Mutating a nanobody against a Caballeronia recombinase

An arginine on a helix of the target, with a second arginine right beside it, offers a binder both a positive charge to pair with and a long side chain to lean against. The target is a phage integrase family site-specific recombinase from Caballeronia, possibly just one domain of it, and the binder is a nanobody. All structures and outcomes here are computed predictions, and none has been checked by experiment.

Target: MPRYVEPKSELAFRNAKTGPKPYLLSDGQGLSLRIRPNGVKTWLLRYRRPGTGKENFLSLGPYPDVSLIEARRRAASARDLVREGTDPVEQ

Starting nanobody: QVQLQESGGGLVQAGGSLRLSCAASGRLPRVLGRGWYRQAPGKERELVATIYRRGDTTYADSVRGRFTIARDNAKNTVYLQMNSLNPEDTAVYYCNAVVLRPGYNDPQDYWGQGTQVTVSS

Numbering runs sequentially along each chain, without an antibody scheme, and residues belong to the nanobody unless labelled as the target's. Each round mutates the incumbent, the best design so far.

Round 1. Arg53 to Tyr in CDR2 comes with Asp109 to Glu in CDR3. Arg53 rests against target Ser77 and Leu81 and forms a salt bridge with target Glu84, while Asp109 only grazes target Arg74. Computed binding is about unaltered, so the incumbent stays. Tyr53 spreads along the helix and hydrogen-bonds to target Ser77 and Glu84, and the longer Glu109 forms a salt bridge with target Arg74. These gains may just offset the lost Arg53 salt bridge.

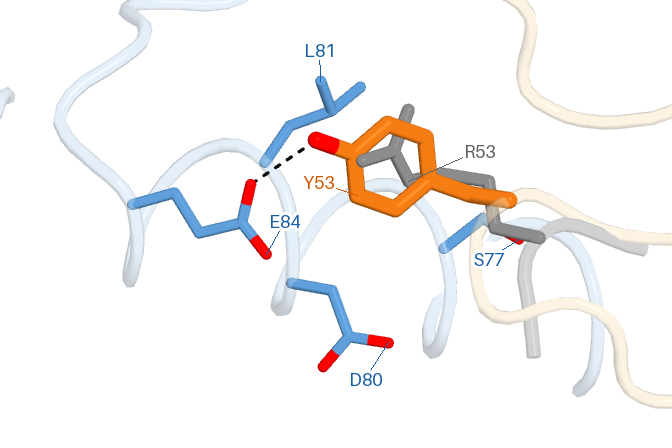
Arg53 to Tyr beside target Ser77, Asp80, Leu81 and Glu84, with the old side chain gray, the new one orange and target residues blue. Here and below, any dashes link polar atoms that lie close in one sampled model; the discussion ignores those that don't recur across predictions.

Round 2. Arg30 to Gly alters CDR1, where the arginine lies against target Thr86 and hydrogen-bonds to the backbone of target Asp87. This makes for a worse predicted binder and is dropped. Gly30 merely brushes target Leu81, probably because reaching that target loop takes a long side chain.

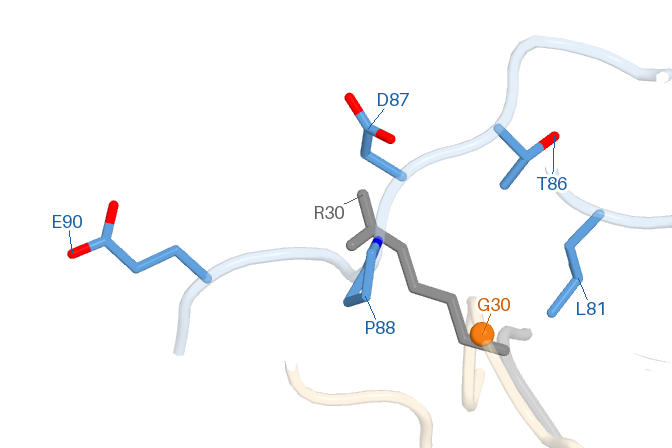
Arg30 to Gly near target Leu81, Thr86, Asp87 and Pro88.

Round 3. Tyr52 to Gln in CDR2 is paired with Val98 to Gln in CDR3. The old residues sit against target Arg73 and Arg74, respectively. Predicted binding is greatly diminished, and the pair is discarded. The mutant cannot be placed reliably. Flexible polar glutamines may cover the arginines' hydrocarbon stems poorly, though either mutation could be responsible.

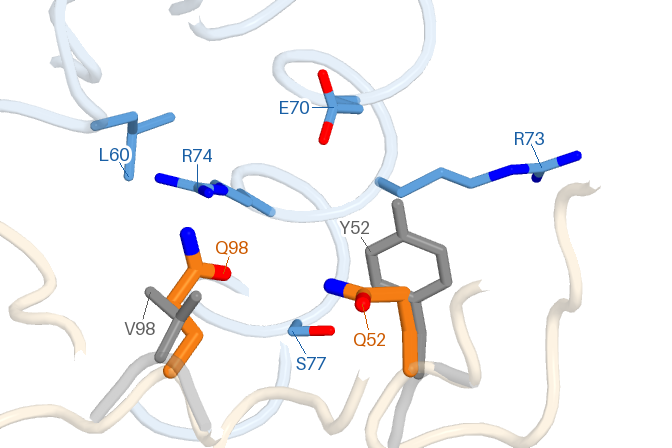
Tyr52 to Gln and Val98 to Gln, laid onto the incumbent's pose near target Glu70, Arg73 and Arg74.

Round 4. Consider Leu100 to Trp with Tyr104 to Trp, both in CDR3. Leu100 nestles against target Leu58 and Pro88, and Tyr104 skims target Pro88 and Val89. The pair is predicted to hurt binding badly and is rejected. No dependable pose emerges, perhaps because the bulky rings crowd the loop.

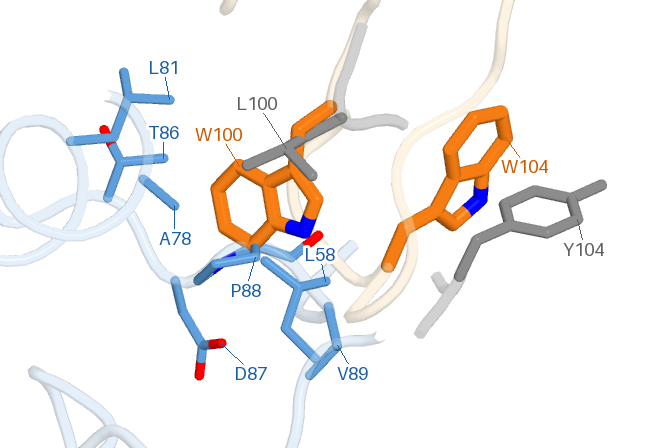
Leu100 to Trp and Tyr104 to Trp, laid onto the incumbent's pose near target Leu58, Pro88 and Val89.

Round 5. Tyr52 to Asp and Leu100 to Ile replace the residues meeting target Arg73 and target Leu58 and Pro88, respectively. Relative to the incumbent, they are likely very detrimental to binding, and neither is kept. The pose is again uncertain. Aspartate could pair with arginine, but it gives up the ring and brings negative charge near target Glu70. Isoleucine's different branching may also matter.

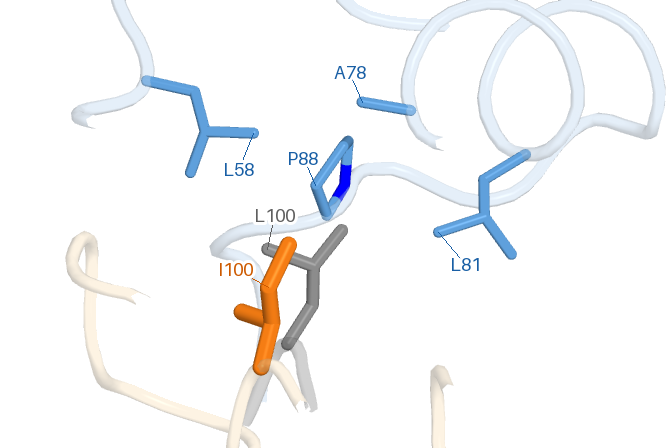
Leu100 to Ile near target Leu58, Ala78, Leu81 and Pro88.

Round 6. Arg53 to Phe replaces the salt-bridge partner of target Glu84. Computed binding is weaker, so arginine stays. Phe53 covers the same stretch of helix as Tyr53 did but cannot hydrogen-bond to target Glu84. A polar tip seems useful here, although the tyrosine came with a second mutation.

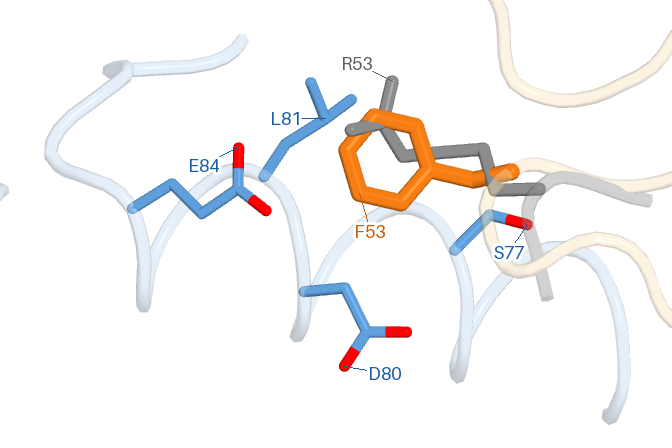
Arg53 to Phe beside target Ser77, Asp80, Leu81 and Glu84.

Round 7. Pro107 to Ile changes a CDR3 residue resting on target Leu60. It makes for a better predicted binder and becomes the incumbent. Ile107 keeps that contact and adds a backbone hydrogen bond with target Ser59, on a strand. Proline lacks an amide hydrogen to donate, which plausibly explains the gain. Thr50 and Tyr52 also acquire hydrogen bonds to target Glu70.

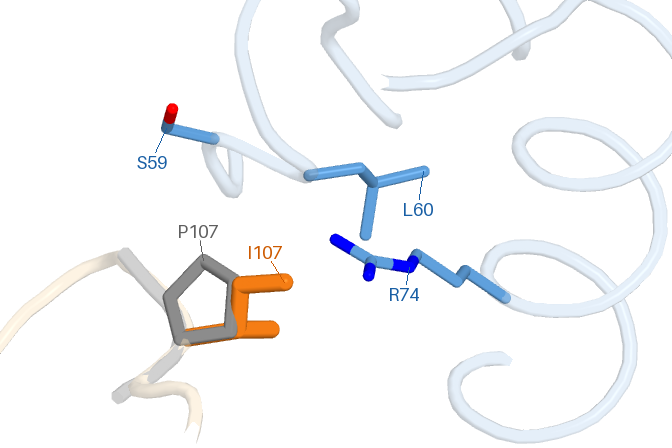
Pro107 to Ile beside target Ser59, Leu60 and Arg74.

Round 8. Tyr104 to Arg swaps a residue in light contact with target Pro88 and Val89. Predicted binding is essentially preserved, and the incumbent stands. Arg104 makes equally faint contact, suggesting that this side chain contributes little.

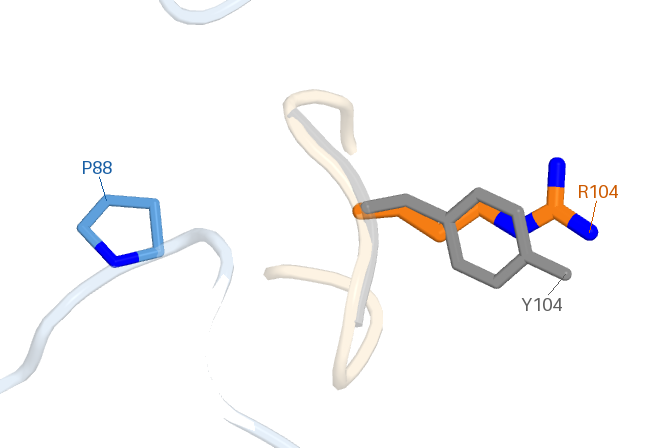
Tyr104 to Arg near target Pro88.

Round 9. Take Tyr52 to Trp with Asp109 to Glu. In the incumbent, Tyr52 lies against target Glu70, Arg73 and Arg74 and hydrogen-bonds to target Glu70 and Arg74, while Asp109 now forms a salt bridge with target Arg74. The pair is predicted to help binding, and both are carried forward. Trp52 keeps the packing without those hydrogen bonds, Glu109 keeps the salt bridge, and Gly103 and Tyr104 gain backbone bonds with target Pro88. A broader ring may suit the arginine stems, but neither mutation is tested alone.

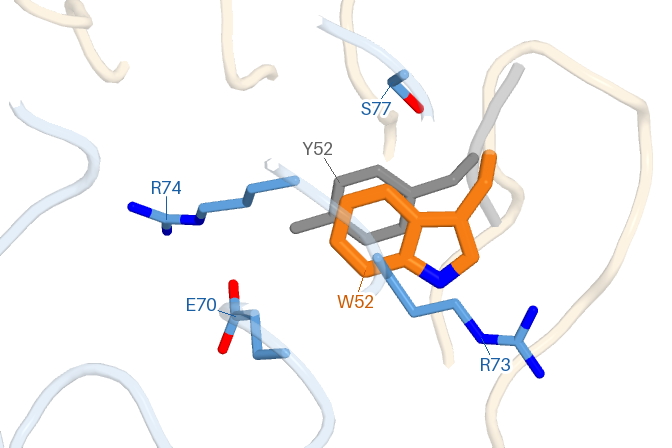
Tyr52 to Trp beside target Glu70, Arg73, Arg74 and Ser77.

Round 10. Pro102 to Tyr accompanies Tyr104 to Trp in CDR3. Pro102 skims target Pro88, Glu90 and Gln91, and Tyr104 bonds with target Pro88 backbone to backbone. The pair is likely very detrimental to binding and is dropped. Neither new residue holds a lasting contact, and Gly103 loses its backbone bonds with target Pro88 and Glu90, suggesting a changed loop shape.

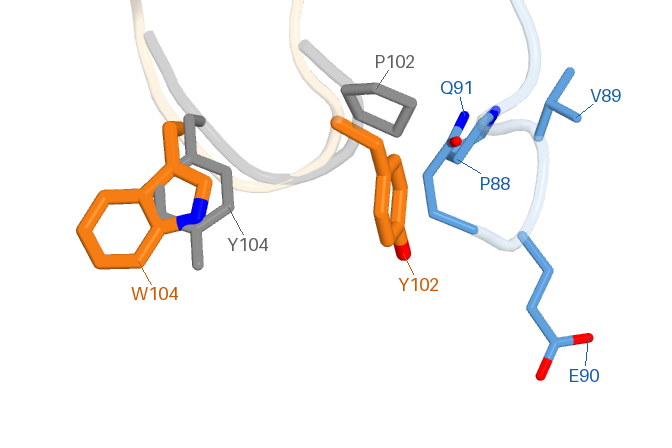
Pro102 to Tyr and Tyr104 to Trp near target Pro88, Val89, Glu90 and Gln91.

Round 11. Arg101 to Gln joins Gly103 to Leu in the same loop. Arg101 grazes target Pro88, and Gly103 makes backbone bonds with target Pro88 and Glu90. Computed binding is far weaker, so both are discarded. Gln101 has no stable contact, and Leu103 only brushes target Val89. The lost bonds may depend on backbone angles that glycine adopts most easily.

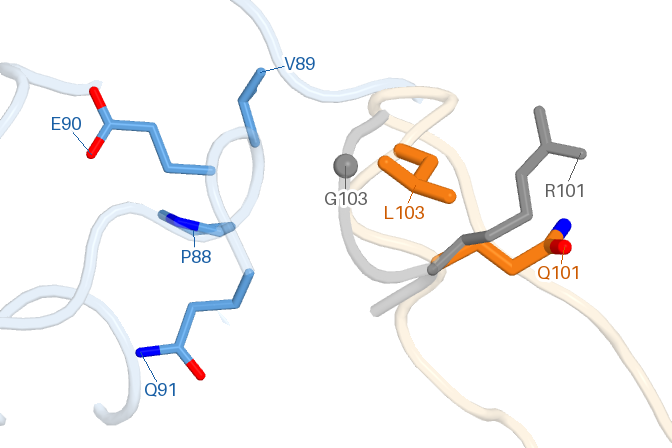
Gly103 to Leu and Arg101 to Gln near target Pro88, Val89, Glu90 and Gln91.

Round 12. Tyr104 to Val revisits the residue whose backbone bonds with target Pro88. The predicted binder is about unchanged, and tyrosine stays. Val104 loses that bond, while Asn105 gains contact with target Tyr47 and Leu58, possibly compensating. The aromatic ring again appears dispensable.

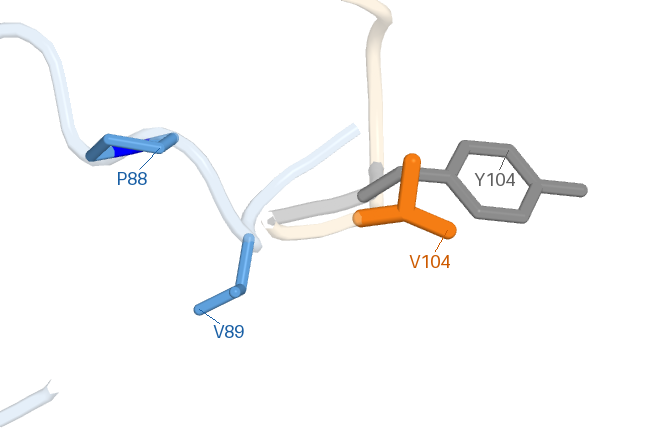
Tyr104 to Val near target Pro88 and Val89.

Round 13. Leu32 to Gly in CDR1 comes with Pro102 to Glu. Leu32 lies against target Arg74, Ser77 and Ala78, its backbone hydrogen-bonded to target Ser77, while Pro102 skims the target loop. Predicted binding is sharply diminished, and the pair is rejected. No trustworthy pose is found. Removing leucine may leave a gap, or glutamate may be repelled by target Glu90.

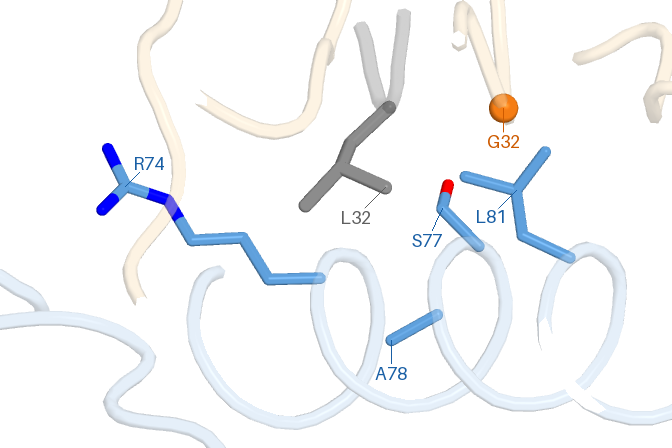
Leu32 to Gly beside target Arg74, Ser77, Ala78 and Leu81.

Round 14. Now consider Tyr104 to Pro, again at the backbone bond with target Pro88. It is predicted to hurt binding badly and is dropped. Pro104 makes no lasting contact, Gly103 loses its backbone bonds, and Asn105 loses its hydrogen bond to target Tyr47. Since valine gave up the bond at this position harmlessly, the likelier problem is proline's rigid ring distorting the loop.

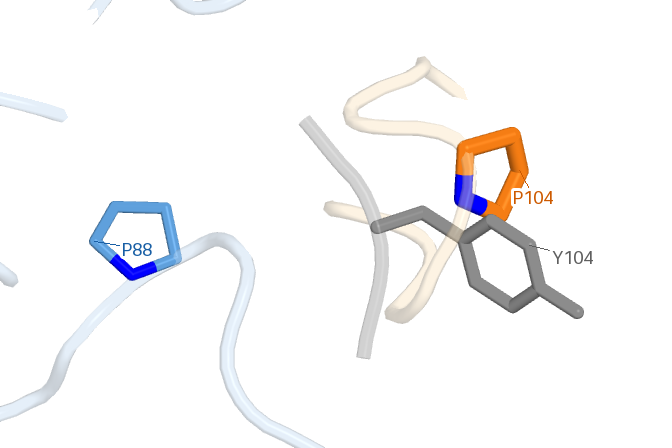
Tyr104 to Pro near target Pro88.

Round 15. Leu100 to Phe is combined with Gly103 to Pro. Leu100 now sits against target Leu58 and Leu81, and Gly103 bonds with the backbone of target Pro88 and Glu90. The pair is likely very detrimental to binding, and the incumbent remains. The mutant has no reliable placement. Proline restricts the backbone and phenylalanine adds bulk, and their effects cannot be separated.

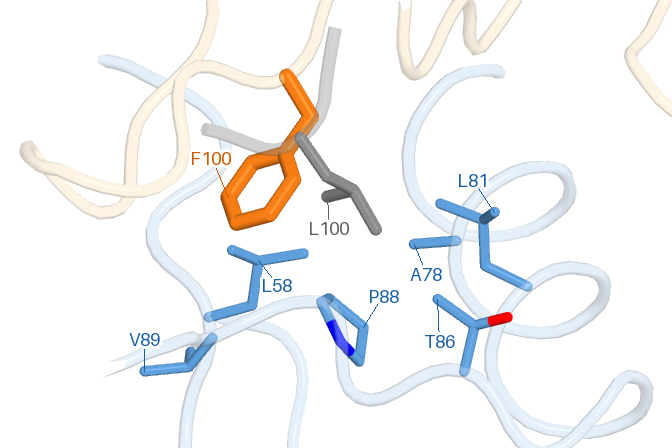
Leu100 to Phe near target Leu58, Ala78, Leu81 and Pro88.

Round 16. Arg53 to Tyr comes with Ile107 to Val. Arg53 touches target Leu81 and forms a salt bridge with target Glu84, while Ile107 rests on target Leu60 and bonds with the backbone of target Ser59. Computed binding is tighter, giving a new incumbent. Val107 retains the same contacts. Tyr53 lies along target Ser77, Asp80, Leu81 and Glu84, hydrogen-bonding to the first and last. That wider coverage may help, but tyrosine brought no net gain in round 1, so the background or the valine may matter.

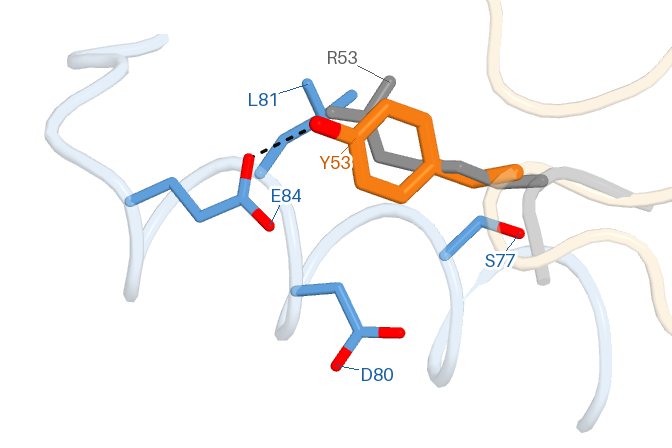
Arg53 to Tyr beside target Ser77, Asp80, Leu81 and Glu84.

Round 17. Val98 to Ile is paired with Asn105 to Ile in CDR3. Val98 touches target Arg74. Asn105 hydrogen-bonds to target Tyr47 and Asn56, bonds with the backbone of target Ser59 and contacts target Val89. The pair makes for a far worse predicted binder and is discarded. Ile98 keeps its contact, but Ile105 cannot hydrogen-bond to target Tyr47 or Asn56, and Asp56 loses its salt bridge with target Arg73. The missing amide is a plausible, unproven cause.

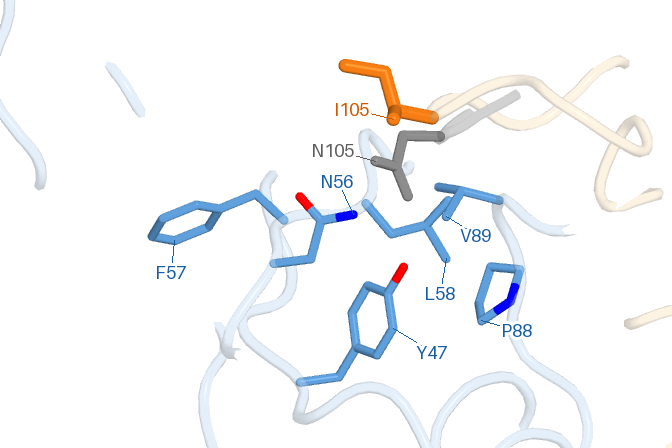
Asn105 to Ile near target Tyr47, Asn56, Phe57 and Val89.

Round 18. Gly103 to Leu, alone, replaces a residue bonded to the backbone of target Glu90. Predicted binding is diminished, so glycine stays. Leu103 loses that bond and only grazes target Val89, and Asn105 loses its bond to target Tyr47. This supports the inference that the loop needs glycine's freedom.

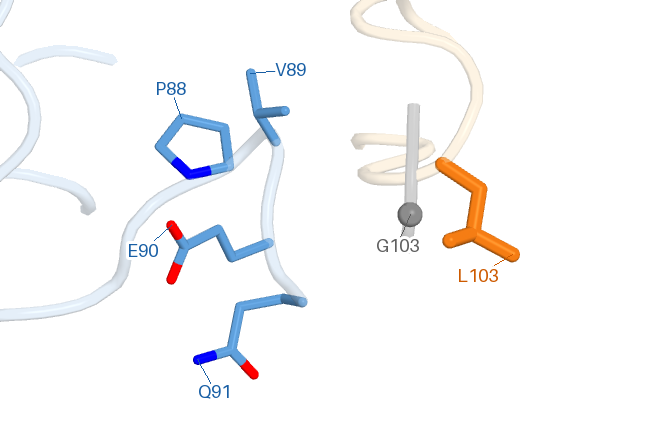
Gly103 to Leu near target Pro88, Val89, Glu90 and Gln91.

The best design comes from round 16 and carries Tyr52 to Trp, Arg53 to Tyr, Pro107 to Val and Asp109 to Glu. It is predicted to bind far better than the starting nanobody, with a confidently modelled interface.

Final nanobody: QVQLQESGGGLVQAGGSLRLSCAASGRLPRVLGRGWYRQAPGKERELVATIWYRGDTTYADSVRGRFTIARDNAKNTVYLQMNSLNPEDTAVYYCNAVVLRPGYNDVQEYWGQGTQVTVSS

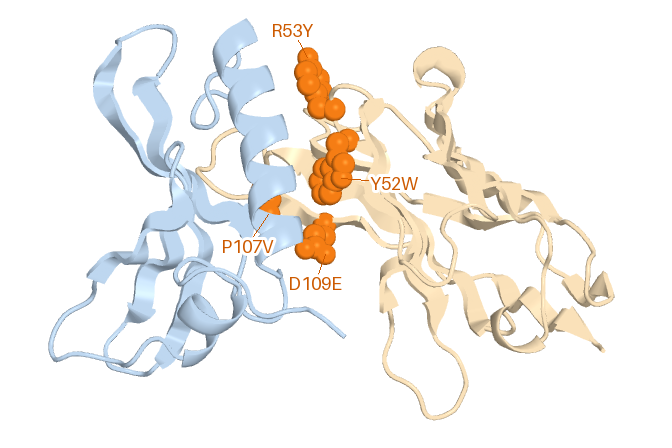
The final complex, with the target pale blue, the binder pale orange and side chains that differ from the start as orange spheres.

Along the target helix, the predictions favor a broad aromatic at position 52 against target Arg73 and Arg74, with acidic Asp56 and Glu109 pairing with those arginines. Position 53 suits a side chain with a polar tip for target Glu84. Along the target strand, they favor a branched hydrophobic residue at 107, its backbone free to bond with target Ser59, and polar Asn105. Long Arg30 and flexible Gly103 hold the target loop.

Leu32, Val98 and Leu100 supply nonpolar packing and look worth keeping, though they were only changed in pairs. Position 104 tolerates arginine or valine. The predictions argue against proline at 104 or 107, leucine at 103, phenylalanine at 53 and glycine at 30.